# Fitting a nanobody to RNA polymerase sigma24 factor

How does a protein grip a surface where acidic side chains, an arginine-bearing loop and nonpolar helical residues lie close together? Polar groups give up water when they are covered, and the binder must repay that cost. This is the problem posed by our site on RNA polymerase sigma24 factor from Mycobacteriales.

Target sequence: MSETAEDEALLVAALRAGDERAFARLVDRYAPSMLRVARGYVPSHEVAEDVVQETWIALFGGISKFEGRSSVRTWLFAVLVNIAKNRGVRERRTSEGSNDSTKTVDSRRFRPANDPEWPGHWREEAEPSPFPDTPEGSALGAELVAVAQREIDRLPERQRVVVTMRDVLGLDSDEVCELLDLSVGNQRVLLHRGRSMVRAALESYLQEEGR

Starting nanobody: QVQLQESGGGLVQPGGSLRLSCAASGFTFSDHKMYWVRQAPEKGLEWVSTIKSDGSKKYYKDSVKGRFTVSRDNAKNTLYLQMNSLKPEDAAQYYCAKPKPGGTNYFGPLEEALYRGQGTQVTVSS

All structures and binding outcomes here are computed estimates, untested by experiment. Numbering is sequential along each chain and follows no antibody scheme. Every replacement is in the binder, and each variant is compared with the baseline, the best design so far.

## The CDR3 and CDR2 binding loops

Q: Should we worry about what Asn105Ser does to binding?

A: No, it is predicted to enhance it. This CDR3 residue keeps its backbone hydrogen bond to target Arg69, and serine adds one to target Glu178, plausibly tying the target's loop and helix together. Binder Thr50 and Trp47 also gain contacts with that loop, while binder Lys33 and Gly103 give up some contact with Glu178. Ser105 enters the baseline.

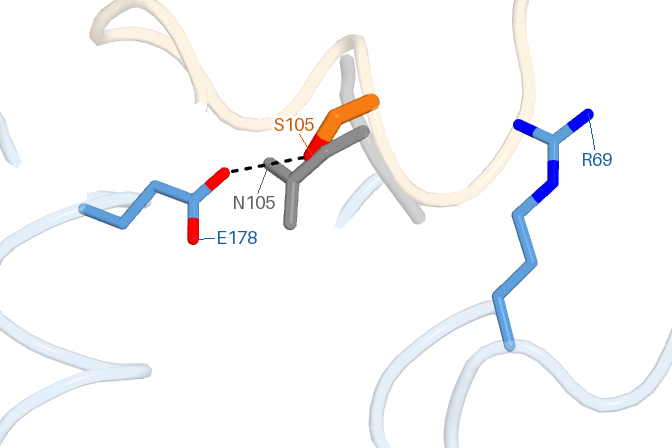
Asn105Ser, with the old side chain in gray, the new in orange, and target Arg69 and Glu178 in blue. Each close-up shows one of several predicted models, with close polar atoms joined by dashes; the discussion ignores those that don't recur across predictions.

Q: Is Lys52Arg positive, negative or neutral for affinity?

A: Neutral, by prediction. In CDR2, lysine already forms salt bridges with target Asp172 and Glu175, and arginine extends the pairing to Asp174. The added attraction may merely offset the cost of displacing water. Lysine stays.

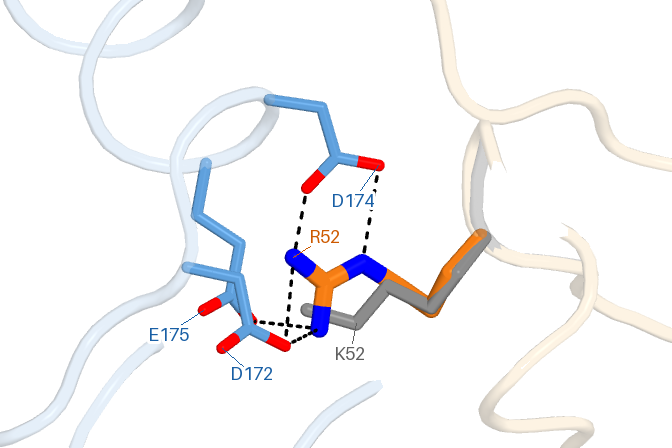
Lys52Arg beside target Asp172, Asp174 and Glu175.

Q: Is the Tyr106Gly variant a better binder than the baseline?

A: No, it is predicted to be far poorer. Tyrosine rests against target Ser70, Thr74, Ala78, Glu178 and Leu179, and hydrogen-bonds to Glu178. With glycine, the binder cannot be placed reliably on the target. Losing the ring probably empties this pocket and loosens CDR3.

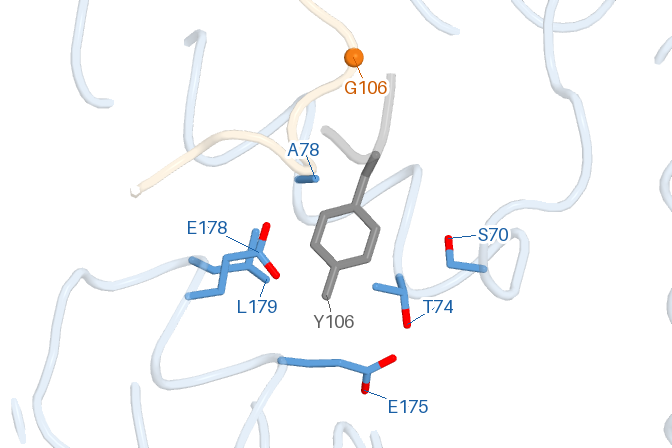
Tyr106Gly laid onto the earlier design's pose, with target Ser70, Thr74, Ala78, Glu178 and Leu179.

Q: If we swap in Phe107Leu, does the binder hold on any differently?

A: Not really; the modelled hold is about the same. Leucine keeps the ring's contacts with target Ala78, Val79 and Asn82, but loses Trp75. A smaller hydrophobic group apparently suffices, though the baseline retains phenylalanine.

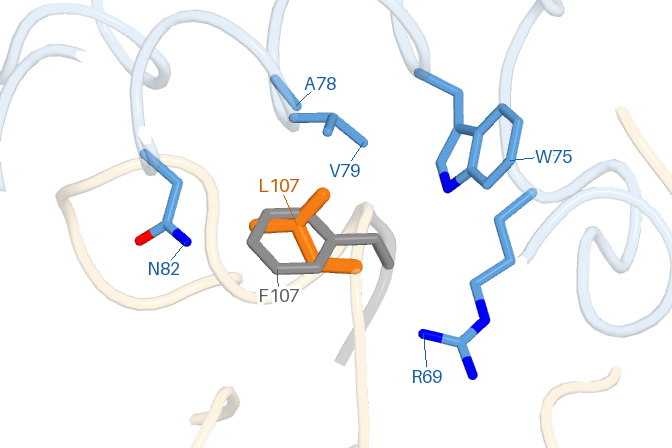
Phe107Leu with target Trp75, Ala78, Val79 and Asn82.

Q: Does Tyr106Trp raise, lower or preserve binding?

A: It lowers predicted binding. Tryptophan touches the same target residues as tyrosine and adds Glu175, but the hydrogen bond to target Glu178 disappears, and binder Tyr59 leaves target Ser70. The larger ring may fit this pocket awkwardly.

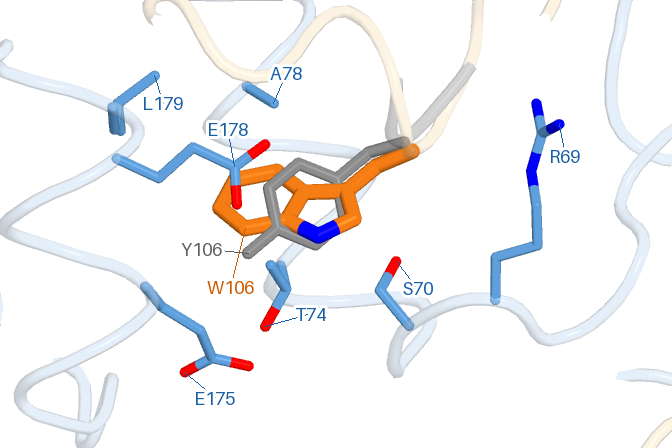
Tyr106Trp among target Ser70, Thr74, Ala78, Glu175, Glu178 and Leu179.

## Around the acidic helix and the Arg69 loop

Q: Would Pro99Arg compromise the binder's hold, or leave it secure?

A: The hold is expected to weaken greatly. Proline lies against target Glu178; arginine adds a salt bridge there but brings its positive charge near target Arg69. The binder shifts, and its Trp47 and Thr50 lose contacts with the target loop. Repulsion and displacement probably outweigh the new pairing.

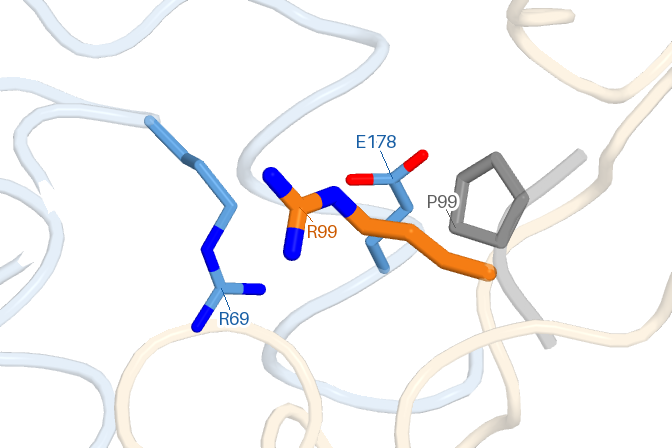
Pro99Arg with target Arg69 and Glu178.

Q: Is Asp31Glu any cause for concern?

A: No, it leaves computed binding about where it was. Either acid in this CDR1 position touches target Val184. Binder Trp47 and Thr50 lose loop contacts here too, so those losses alone do not foretell a penalty. Aspartate stays.

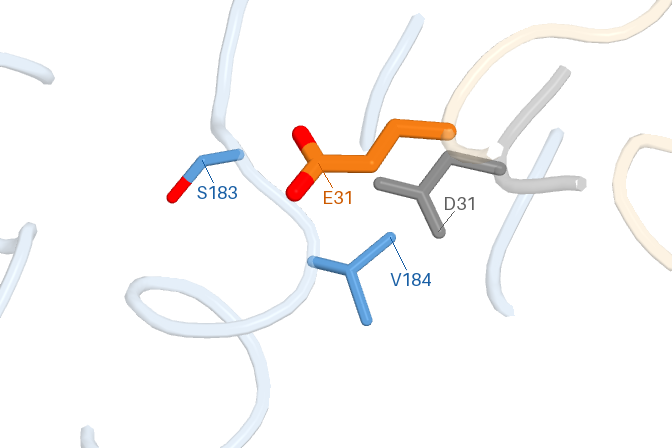
Asp31Glu beside target Ser183 and Val184.

Q: How should we rate Lys100Arg for affinity: positive, negative or neutral?

A: Most likely neutral, according to the prediction. Both side chains only graze target Glu178, which may explain the indifference, although binder Phe107 slips away from target Trp75. The baseline is unchanged.

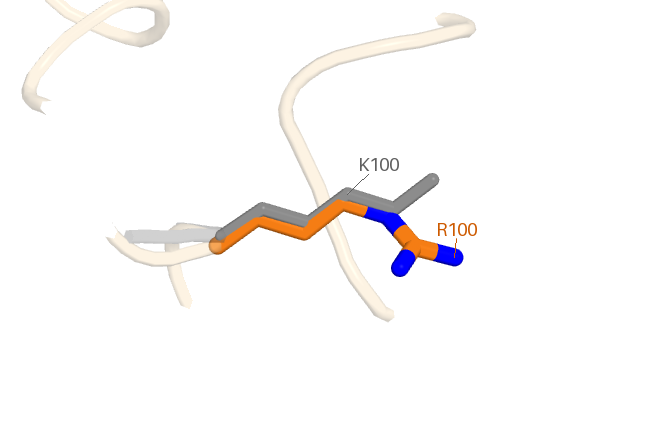
Lys100Arg, with no target residue near enough to be drawn.

Q: Does Lys52Trp make a better binder than the baseline?

A: No, they are predicted to be on par. Tryptophan trades lysine's salt bridges for a hydrogen bond to target Asp172 and packing across Asp172, Asp174 and Glu175, while some contacts elsewhere lapse. Lysine stays, but its charge appears dispensable.

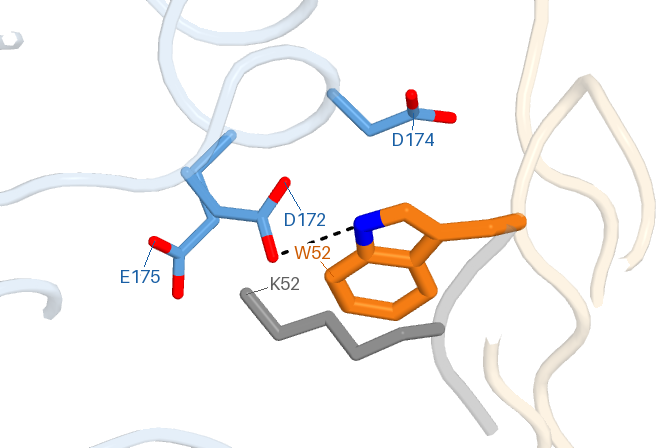
Lys52Trp beside target Asp172, Asp174 and Glu175.

Q: With Leu110Tyr in place, does the grip change?

A: Yes, the modelled grip weakens. Tyrosine lies against target Arg69, as leucine does, and adds a hydrogen bond to it. However, binder Thr50 loses its bond to the Arg69 backbone, and binder Trp47 and Ser53 lose some packing. Lys52Trp tolerates the same losses, so the contacts do not fully explain this result.

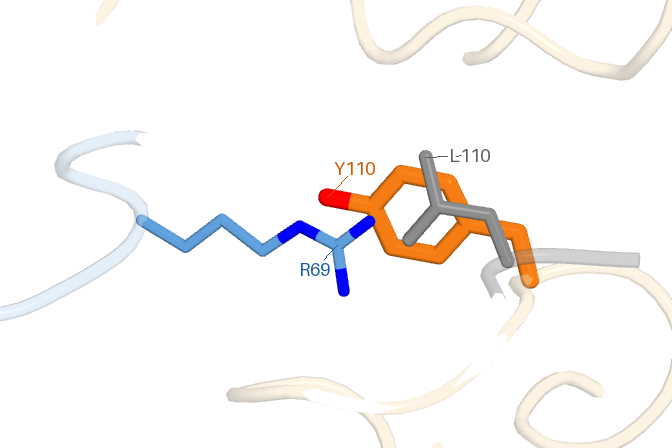
Leu110Tyr next to target Arg69.

## CDR3 and the surroundings of target Glu178

Q: Is binding raised, lowered or preserved by Tyr106Phe?

A: Predicted binding is raised. Removing the hydroxyl forfeits the hydrogen bond to target Glu178, but the ring keeps its packing partners and adds target Glu175. Perhaps the hydroxyl costs more to bury than its bond returns, and the plain ring settles in better. Phe106 joins Ser105 in the baseline.

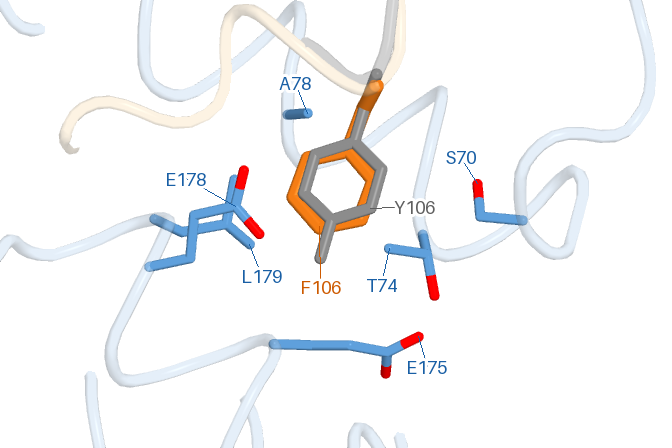
Tyr106Phe among target Ser70, Thr74, Ala78, Glu175, Glu178 and Leu179.

Q: Would the hold suffer with Pro99His, or stand up?

A: It is expected to stay about the same. Histidine, like proline, rests on target Glu178. Binder Lys33 and Tyr35 gain contacts while binder Pro101, Gly102 and Phe106 lose some, apparently an even exchange. Proline stays.

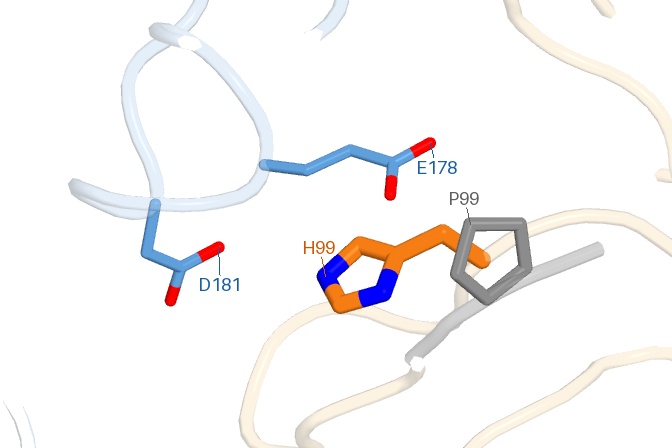
Pro99His with target Glu178 and Asp181.

Q: Need we worry about Ser105Ala?

A: Yes, binding is predicted to worsen. Alanine preserves the backbone bond to target Arg69 but has no hydroxyl to offer target Glu178, and binder Lys52 loses packing against target Glu175. Unlike the hydroxyl at binder position 106, this one seems to earn its place.

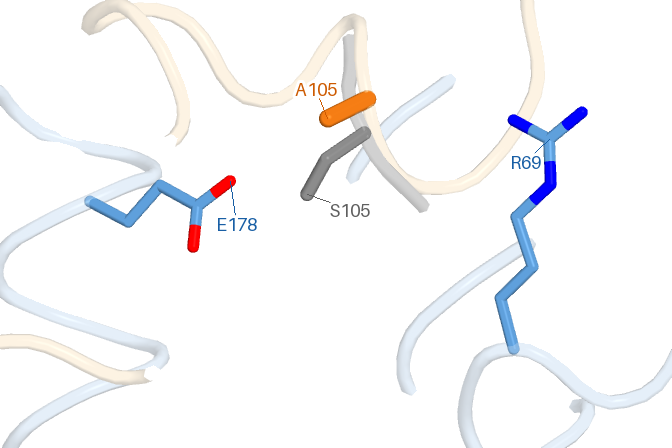
Ser105Ala with target Arg69 and Glu178.

## Polar contacts across CDR2 and CDR3

Q: Does Thr50Ala count as positive, negative or neutral for affinity?

A: Strongly negative, as computed. Threonine hydrogen-bonds to the backbone of target Arg69, whereas alanine makes no lasting contact. Binder Lys33 and Lys52 also lose their salt bridges to target Glu178 and Glu175, respectively, despite new backbone bonds from CDR3. Since other variants lose the Thr50 bond harmlessly, threonine may also help position its neighbours.

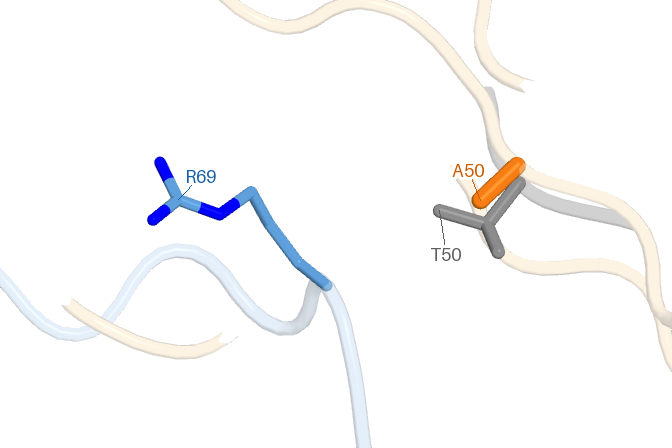
Thr50Ala near target Arg69.

Q: Does the Ser105Lys variant bind better than the baseline?

A: No, its predicted binding is far poorer. Serine links target Arg69 and Glu178, but lysine yields no dependable arrangement of the complex. Although it could in principle pair with the glutamate, it is probably too long for this space and may repel the arginine.

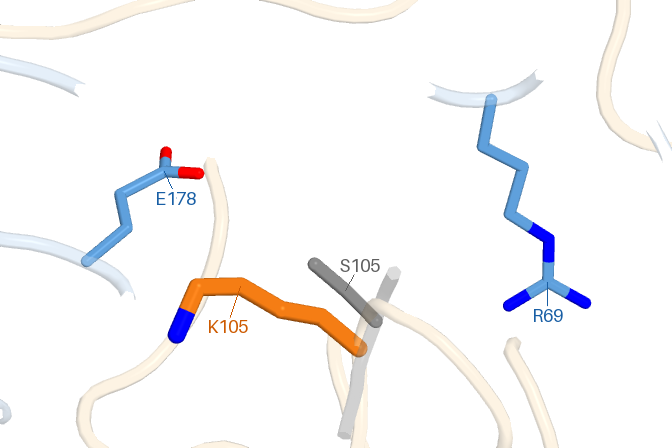
Ser105Lys with target Arg69 and Glu178.

Q: If we introduce Ser53Arg, is the hold any different?

A: Yes, the modelled hold is much weaker. Serine hydrogen-bonds to target Asp174 through both backbone and side chain. Arginine still touches Asp174 but bonds to target Ser173 instead and approaches the positive charge of target Arg188. Lost bonds and repulsion plausibly share the blame.

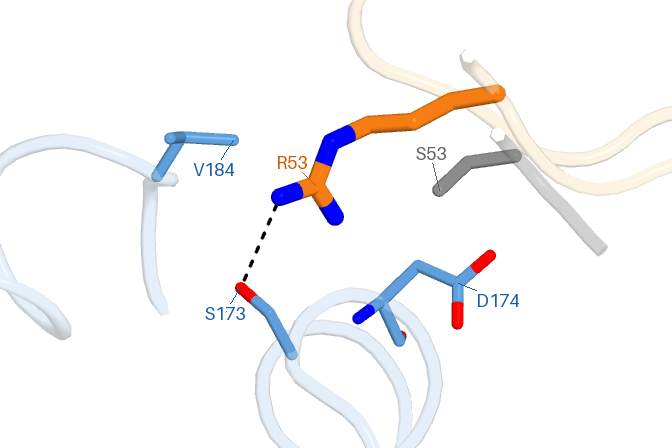
Ser53Arg with target Ser173, Asp174 and Val184.

Q: Will Lys52Ile raise, lower or preserve binding?

A: It raises predicted binding. Isoleucine gives up the salt bridges to target Asp172 and Glu175 but lies against both, and against Asp174. Meanwhile, binder Lys57 takes over the pairing with Asp172, and binder Lys33 gains a backbone hydrogen bond to Asp174. A compact, branched side chain may supply the fit while a neighbour supplies the charge. Ile52 is kept.

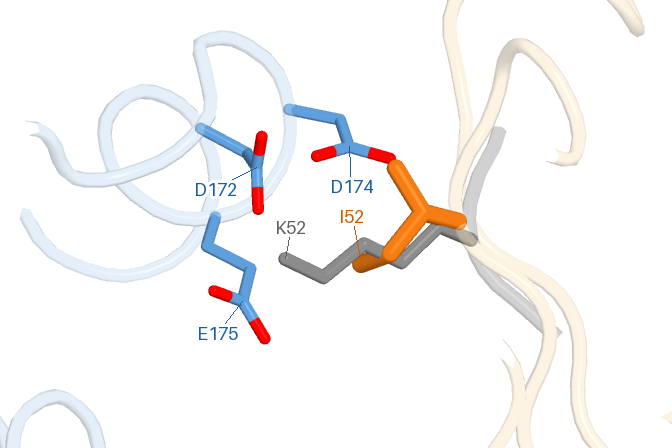
Lys52Ile beside target Asp172, Asp174 and Glu175.

## The whole interface

The best design of the series combines Asn105Ser, Tyr106Phe and Lys52Ile. It is predicted to bind far better than the start, and its interface is modelled with confidence.

Final nanobody: QVQLQESGGGLVQPGGSLRLSCAASGFTFSDHKMYWVRQAPEKGLEWVSTIISDGSKKYYKDSVKGRFTVSRDNAKNTLYLQMNSLKPEDAAQYYCAKPKPGGTSFFGPLEEALYRGQGTQVTVSS

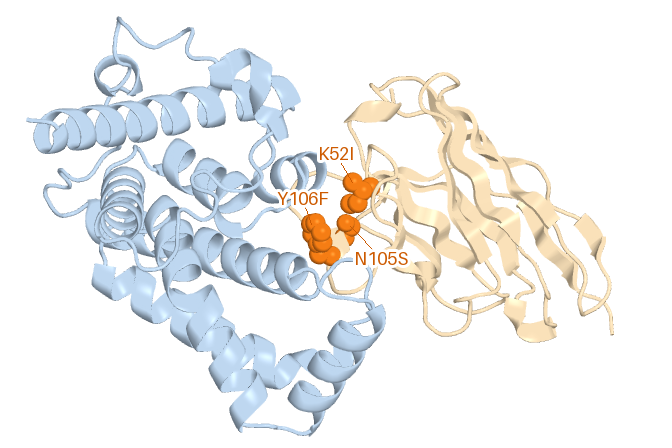
The final complex, with the target in pale blue, the binder in pale orange and the side chains that differ from the start as orange spheres.

What, then, does this target want from a binder? In CDR3, the predictions favor phenylalanine at 106, seated among target Thr74, Ala78 and Leu179, and a small hydrogen-bonding serine at 105 between target Arg69 and Glu178. Binder position 107 accepts phenylalanine or leucine, while 110 does better with leucine than tyrosine.

In CDR2, they favor threonine at 50 by the target loop, serine at 53 bonded to target Asp174, and isoleucine at 52 against the acidic patch, with binder Lys57 providing a salt bridge. Conservative replacements at binder positions 31 and 100 make little difference.

The predictions argue against removing or enlarging the ring at binder position 106, trimming 50 or 105 to alanine, and placing long, positive side chains at 53, 99 or 105. This acidic surface has arginines of its own, and it appears to reward close fit and well-placed hydroxyls more than added charge.